# Designing a minibinder against an SDR family oxidoreductase

The starting design is a 77-residue minibinder that lays a helix and a strand against an SDR family NAD(P)-dependent oxidoreductase from Actinomycetes. All structures and binding outcomes here are computed, not measured.

Target sequence: MEINLLTHAACVQLVTPALTRRGRGRIVAVSSVLTQLGRVDLAAYIAAKSGLEGLVRALARELGPHGVTINCVRAGSIEVPAEQAVVPDHAAMVVRQLDRQCIKRRGLPDDIAAAVGFLAGPDAGFITGQCLTVDGSWCMA

Starting design: DLSPNIKVKTKRTGKVIKVNILLDLSDVKSQAEDQAHVAEGKRVLESIMAKNPDKDFSVVVEALPKDKFLIIVFIRL

On the binder's helix 1, Val38, Lys42, Leu45 and Met49 follow a nonpolar stripe of target helix formed by Ala10, Leu14, Val15, Ala18 and Leu19. On its strand 3, Val59 and Val61 pair backbone to backbone with the target's Arg26, Val28 and Val30. The connecting binder loop meets the target's Arg22 and Arg24.

All edits are to the binder. Each mutant is built from and compared with the reference, the best design so far.

## Mutant 1

Problem: What happens with leucine in place of Val38 and isoleucine in place of Leu45 on helix 1, plus alanine in place of Lys55 in the loop?

Solution: Predicted binding is improved, and this mutant becomes the reference. Leu38 still touches the target's Ala10, and Ile45 its Leu14 and Val15. Ala55 keeps the backbone hydrogen bonds to target Arg22 and Arg24, which need no lysine side chain. The reshaped helix face may fit better, but no single edit can be credited.

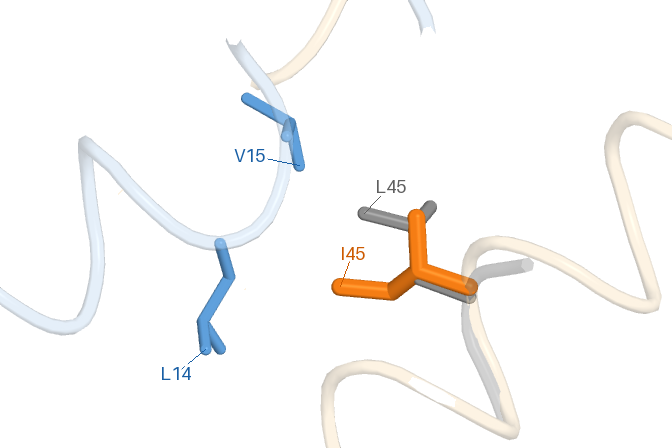
Isoleucine (orange) in place of Leu45 (gray), with target Leu14 and Val15 in blue. These views use one predicted model apiece and draw its polar contacts as dashes; the text goes by what most predictions agree on, which may be fewer bonds.

## Mutant 2

Problem: What does methionine in place of Glu62 do on strand 3?

Solution: Predicted binding is essentially unchanged, so the reference stays. Either side chain rests against the target's Val30, suggesting that glutamate's carbon stem already supplies enough nonpolar contact.

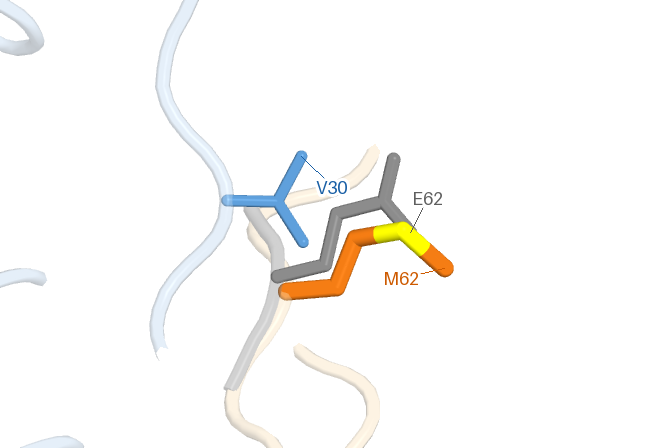
Methionine in place of Glu62, beside target Val30.

## Mutant 3

Problem: How does leucine in place of Asp67, a loop residue, fare?

Solution: The calculation has no clear preference, and Asp67 stays. Aspartate grazes the target's Ile3 and Asn4, while leucine sits more fully against Asn4. That polar partner probably offers a hydrophobic side chain little reward.

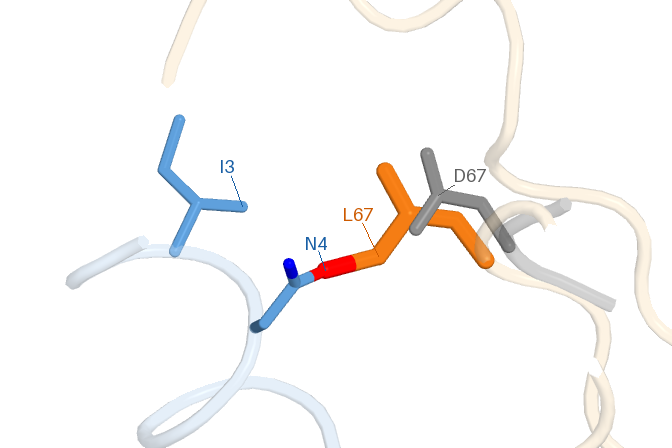
Leucine in place of Asp67, near target Ile3 and Asn4.

## Mutant 4

Problem: What follows from leucine in place of Ile71 on strand 4?

Solution: Predicted binding is about the same, and the edit is dropped. Moving the side chain's branch point turns a glancing contact with target Leu14 into closer packing, apparently too small a gain to matter.

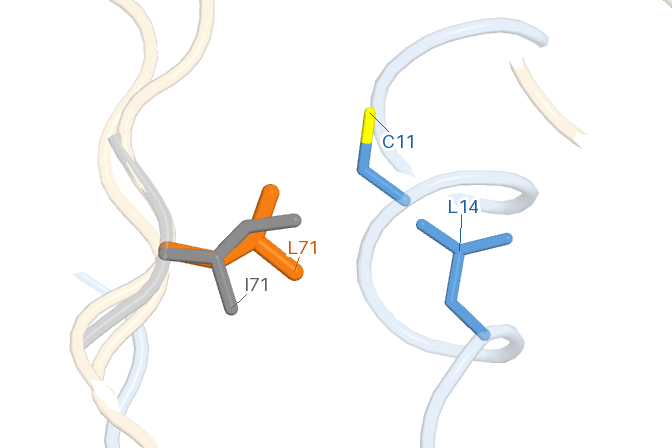
Leucine in place of Ile71, with target Cys11 and Leu14.

## Mutant 5

Problem: What is the effect of tyrosine in place of Glu46 on helix 1?

Solution: The calculation strongly disfavors it. Glu46 forms a salt bridge with the target's Arg21, which a neutral ring cannot reproduce. Losing that charge pair is a plausible cause, though the mutant cannot be placed reliably enough to read its contacts.

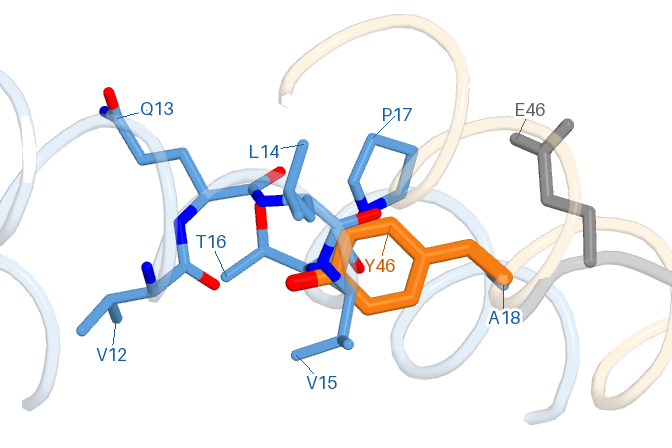
Tyrosine in place of Glu46, overlaid on the reference pose beside target residues Val12 through Ala18.

## Mutant 6

Problem: How does strand 3 respond to phenylalanine in place of Val59?

Solution: Predicted binding holds level, so valine remains. The ring keeps the contact with target Val15, and the strand pairing survives. It also reaches target Leu19, but the binder's Met49 loses that same partner, so gain and loss may cancel.

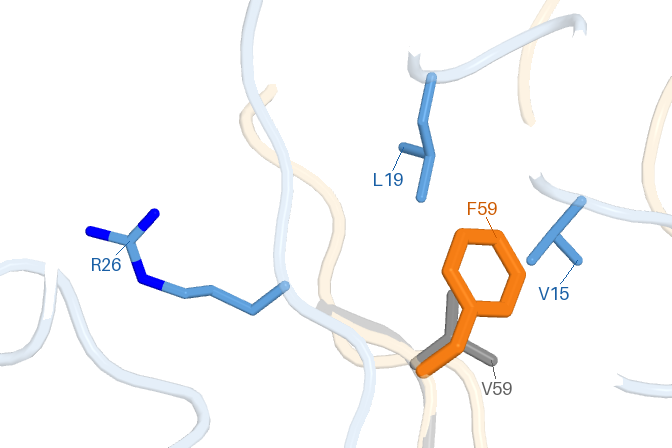
Phenylalanine in place of Val59, among target Val15, Leu19 and Arg26.

## Mutant 7

Problem: What comes of aspartate in place of Asn52 in the loop?

Solution: The edit is neither favored nor disfavored by the calculation and is not kept. Both residues only brush the target's Arg22, and the added negative charge forms no salt bridge with it.

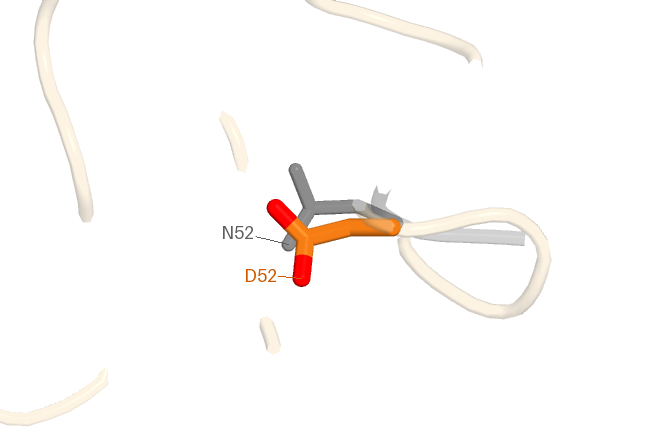
Aspartate in place of Asn52, with no target residue near enough to draw.

## Mutant 8

Problem: What happens with tryptophan in place of Met49 on helix 1?

Solution: Predicted binding is sharply reduced. Flexible methionine fits against the target's Ala18 and Leu19, whereas tryptophan meets its Val15 and Ala18. The binder shifts, and its Val61 loses target Val12. The rigid double ring seems too bulky for the original seating.

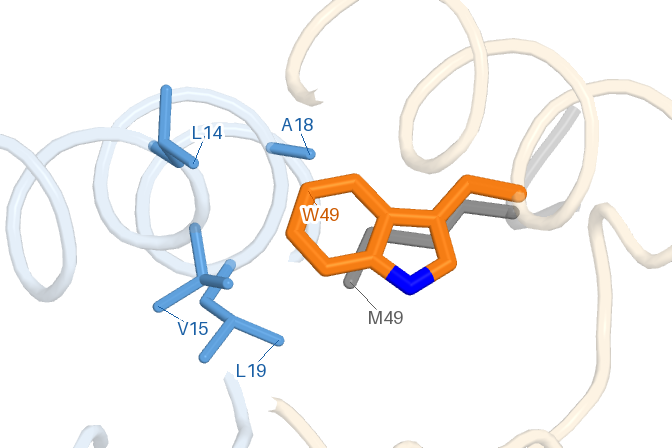
Tryptophan in place of Met49, with target Leu14, Val15, Ala18 and Leu19.

## Mutant 9

Problem: What does glutamate in place of Phe57 do on strand 3?

Solution: It is heavily disfavored by the calculation. Like phenylalanine, glutamate lies against target Arg22 and pairs with the backbone of target Arg26, and it even adds a salt bridge to Arg22. However, the binder's Met49 leaves target Leu19 for Arg22. The ring may support nonpolar packing that a charge pair cannot replace.

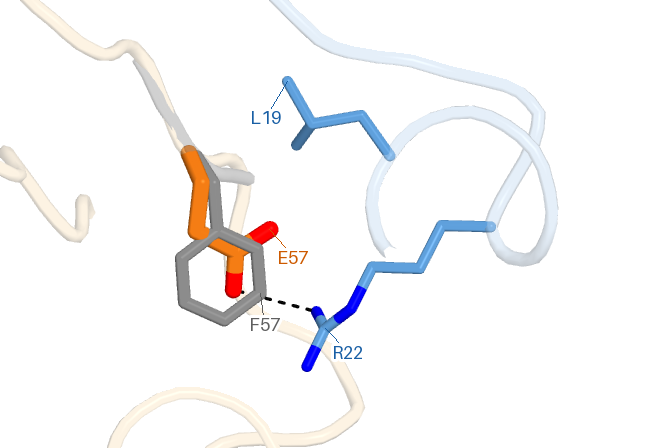
Glutamate in place of Phe57, beside target Leu19 and Arg22.

## Mutant 10

Problem: How do glutamate in place of Asn52, leucine in place of Glu62 and glutamate in place of Arg76 fare together?

Solution: Together they reduce predicted binding. Glu52 gains a backbone hydrogen bond to target Arg22, Leu62 keeps the contact with target Val30, and position 76 on strand 4 has no lasting target partner either way. These contacts neither explain the loss nor single out an edit.

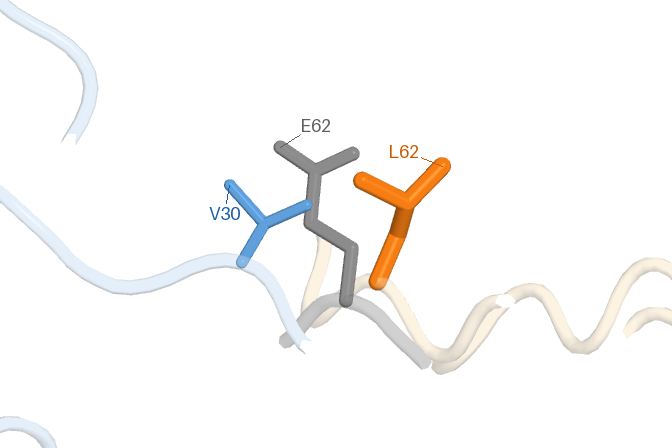
Leucine in place of Glu62, next to target Val30.

## Mutant 11

Problem: What follows from phenylalanine in place of Lys42 on helix 1?

Solution: The calculation disfavors it. Lysine only skims target Leu14 in the reference, while the ring covers both Leu14 and Val15. Yet the binder's Ile45 loses those two partners, and its Leu38 loses target Ala10. The ring appears to gain its contacts at its neighbors' expense.

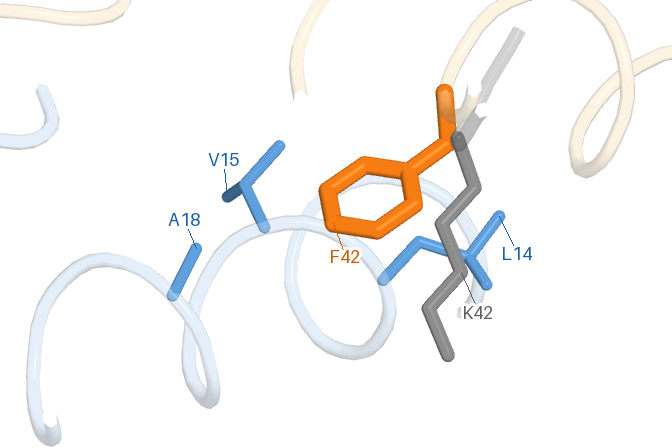
Phenylalanine in place of Lys42, with target Leu14, Val15 and Ala18.

## Mutant 12

Problem: What results from tryptophan in place of Met49, glutamate in place of Asn52 and aspartate in place of Ser58?

Solution: Predicted binding is greatly reduced, and no dependable arrangement of the complex emerges. In the reference, these positions meet the target's Ala18 and Leu19, Arg22 (faintly) and Ala120, respectively. Trp49 is very costly alone and may suffice here, but the other edits' shares are unknown.

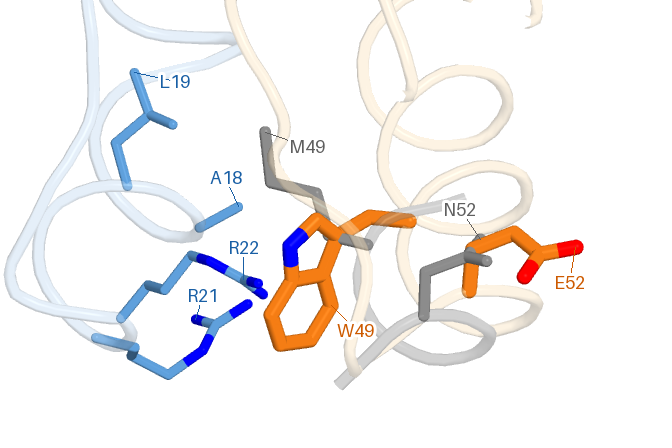
Tryptophan in place of Met49 and glutamate in place of Asn52, with target Ala18, Leu19, Arg21 and Arg22.

## Mutant 13

Problem: What is the effect of methionine in place of Ser58 on strand 3?

Solution: This mutant is disfavored by the calculation. Serine's hydroxyl hydrogen-bonds to the backbone of target Ala120. Methionine touches target Arg26 and Ala120 but lacks that bond, and the binder's Val60 loses target Val116. The extra nonpolar surface probably fails to repay these losses.

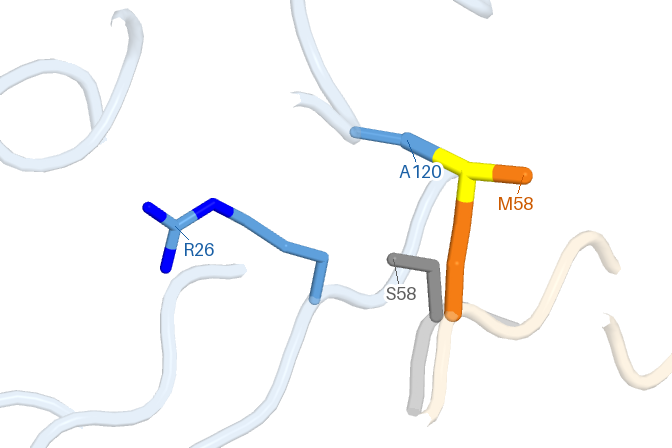
Methionine in place of Ser58, near target Arg26 and Ala120.

## Mutant 14

Problem: How does the loop respond to tryptophan in place of Pro53?

Solution: Predicted binding is reduced. Position 53 keeps its backbone hydrogen bond to target Arg22, but the binder's Asp54 loses its own to target Arg24. Proline restricts the backbone and may hold the loop in a shape that serves both arginines.

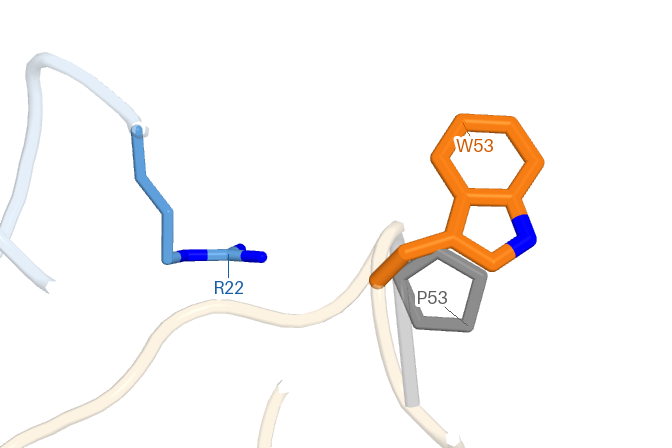
Tryptophan in place of Pro53, beside target Arg22.

## Mutant 15

Problem: What does leucine in place of Gly41 do on helix 1?

Solution: The calculation favors it, making this the new reference. Glycine hardly reaches the target's Leu14, whereas leucine settles against it. Filling that space, perhaps aided by leucine's greater helix propensity, seems to outweigh the contacts lost between binder Leu38 and target Ala10 and between binder Ile45 and target Leu14.

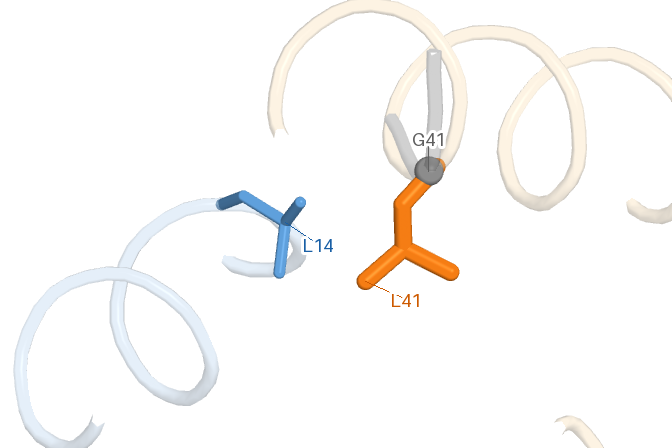
Leucine in place of Gly41, next to target Leu14.

## Mutant 16

Problem: What comes of valine in place of Asp34 on helix 1?

Solution: Predicted binding is improved, and the edit joins the reference. Aspartate makes only faint contact with the target's Ile3 and Thr7, while valine nestles against Ile3. The binder's Leu38 also gains target Leu14, and its Val61 gains packing and a backbone hydrogen bond with target His8. Giving Ile3 a nonpolar partner instead of a charge likely helps.

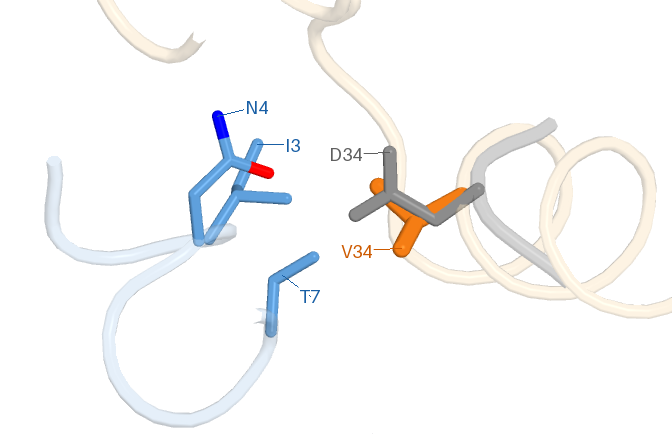
Valine in place of Asp34, with target Ile3, Asn4 and Thr7.

## Mutant 17

Problem: How does tyrosine in place of Ser58 fare on strand 3?

Solution: The calculation disfavors it by a wide margin. Like methionine, tyrosine lies against target Arg26 and Ala120 and forfeits serine's hydrogen bond. Its own hydroxyl, at the far end of a ring, is presumably too distant to substitute.

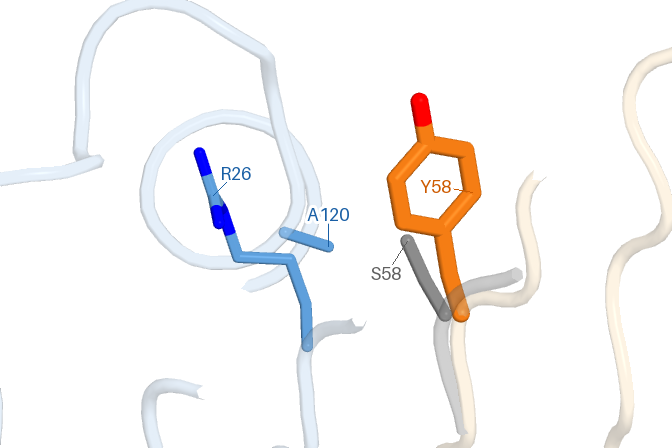
Tyrosine in place of Ser58, near target Arg26 and Ala120.

## Mutant 18

Problem: What happens with alanine in place of Ile45 on helix 1, plus leucine in place of both Val59 and Val61 on strand 3?

Solution: Predicted binding is greatly reduced. Ala45 scarcely reaches target Val15, which isoleucine covers, while Leu59 keeps valine's contacts. Leu61 trades the target's His8 and Val12 for Cys11. The strands stay paired, but binder Glu46 loses its salt bridge and binder Phe69 loses target His8. Poorer side-chain fit is a likely cause, though the edits cannot be separated.

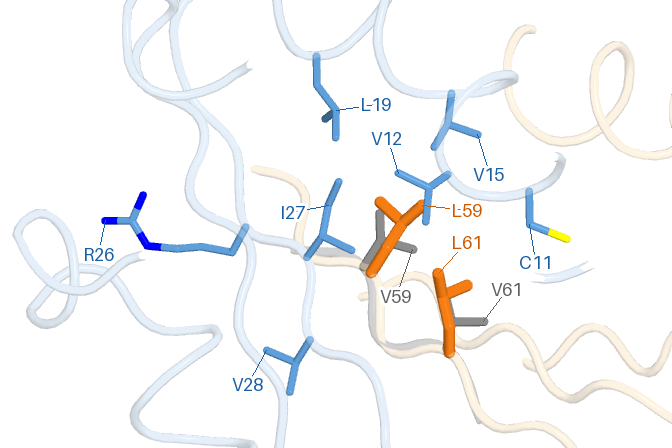
Leucine in place of Val59 and Val61, with target Cys11, Val12, Val15, Leu19 and Arg26 through Val28.

## The best design and what the target wants

Mutant 16 is the best overall, with predicted binding greatly improved over the start. It carries valine in place of Asp34, leucine in place of Val38 and of Gly41, isoleucine in place of Leu45 and alanine in place of Lys55.

Final design: DLSPNIKVKTKRTGKVIKVNILLDLSDVKSQAEVQAHLAELKRVIESIMAKNPDADFSVVVEALPKDKFLIIVFIRL

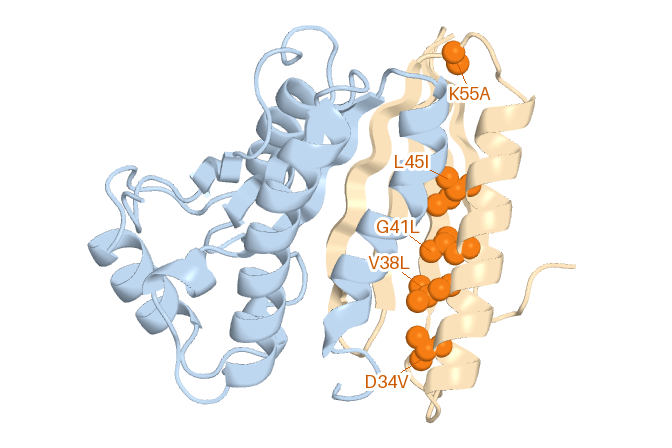
The final complex, with the target pale blue, the binder pale orange and side chains that differ from the start as orange spheres.

The predictions favor a binder helix faced with medium-sized nonpolar side chains: Val34 against target Ile3, Leu38 and Leu41 against target Leu14, Ile45 against target Val15, and flexible Met49 against target Leu19. Alongside it, the binder's Val59 and Val61 pair with the target strand while their side chains touch the target helix.

They also favor specific features around this core: acidic Glu46 for target Arg21, rigid Pro53 in the loop, aromatic Phe57 against target Arg22, and the small hydroxyl side chain of Ser58 for the backbone of target Ala120.

The calculation argues against the aromatic replacements tried at binder positions 42, 46, 49 and 53, a negative charge at 57 and large side chains at 58. The single edits at 52, 59, 62, 67 and 71 make little predicted difference. Added nonpolar surface is favored at 34 and 41, where a small or charged residue leaves a hydrophobic target side chain poorly covered.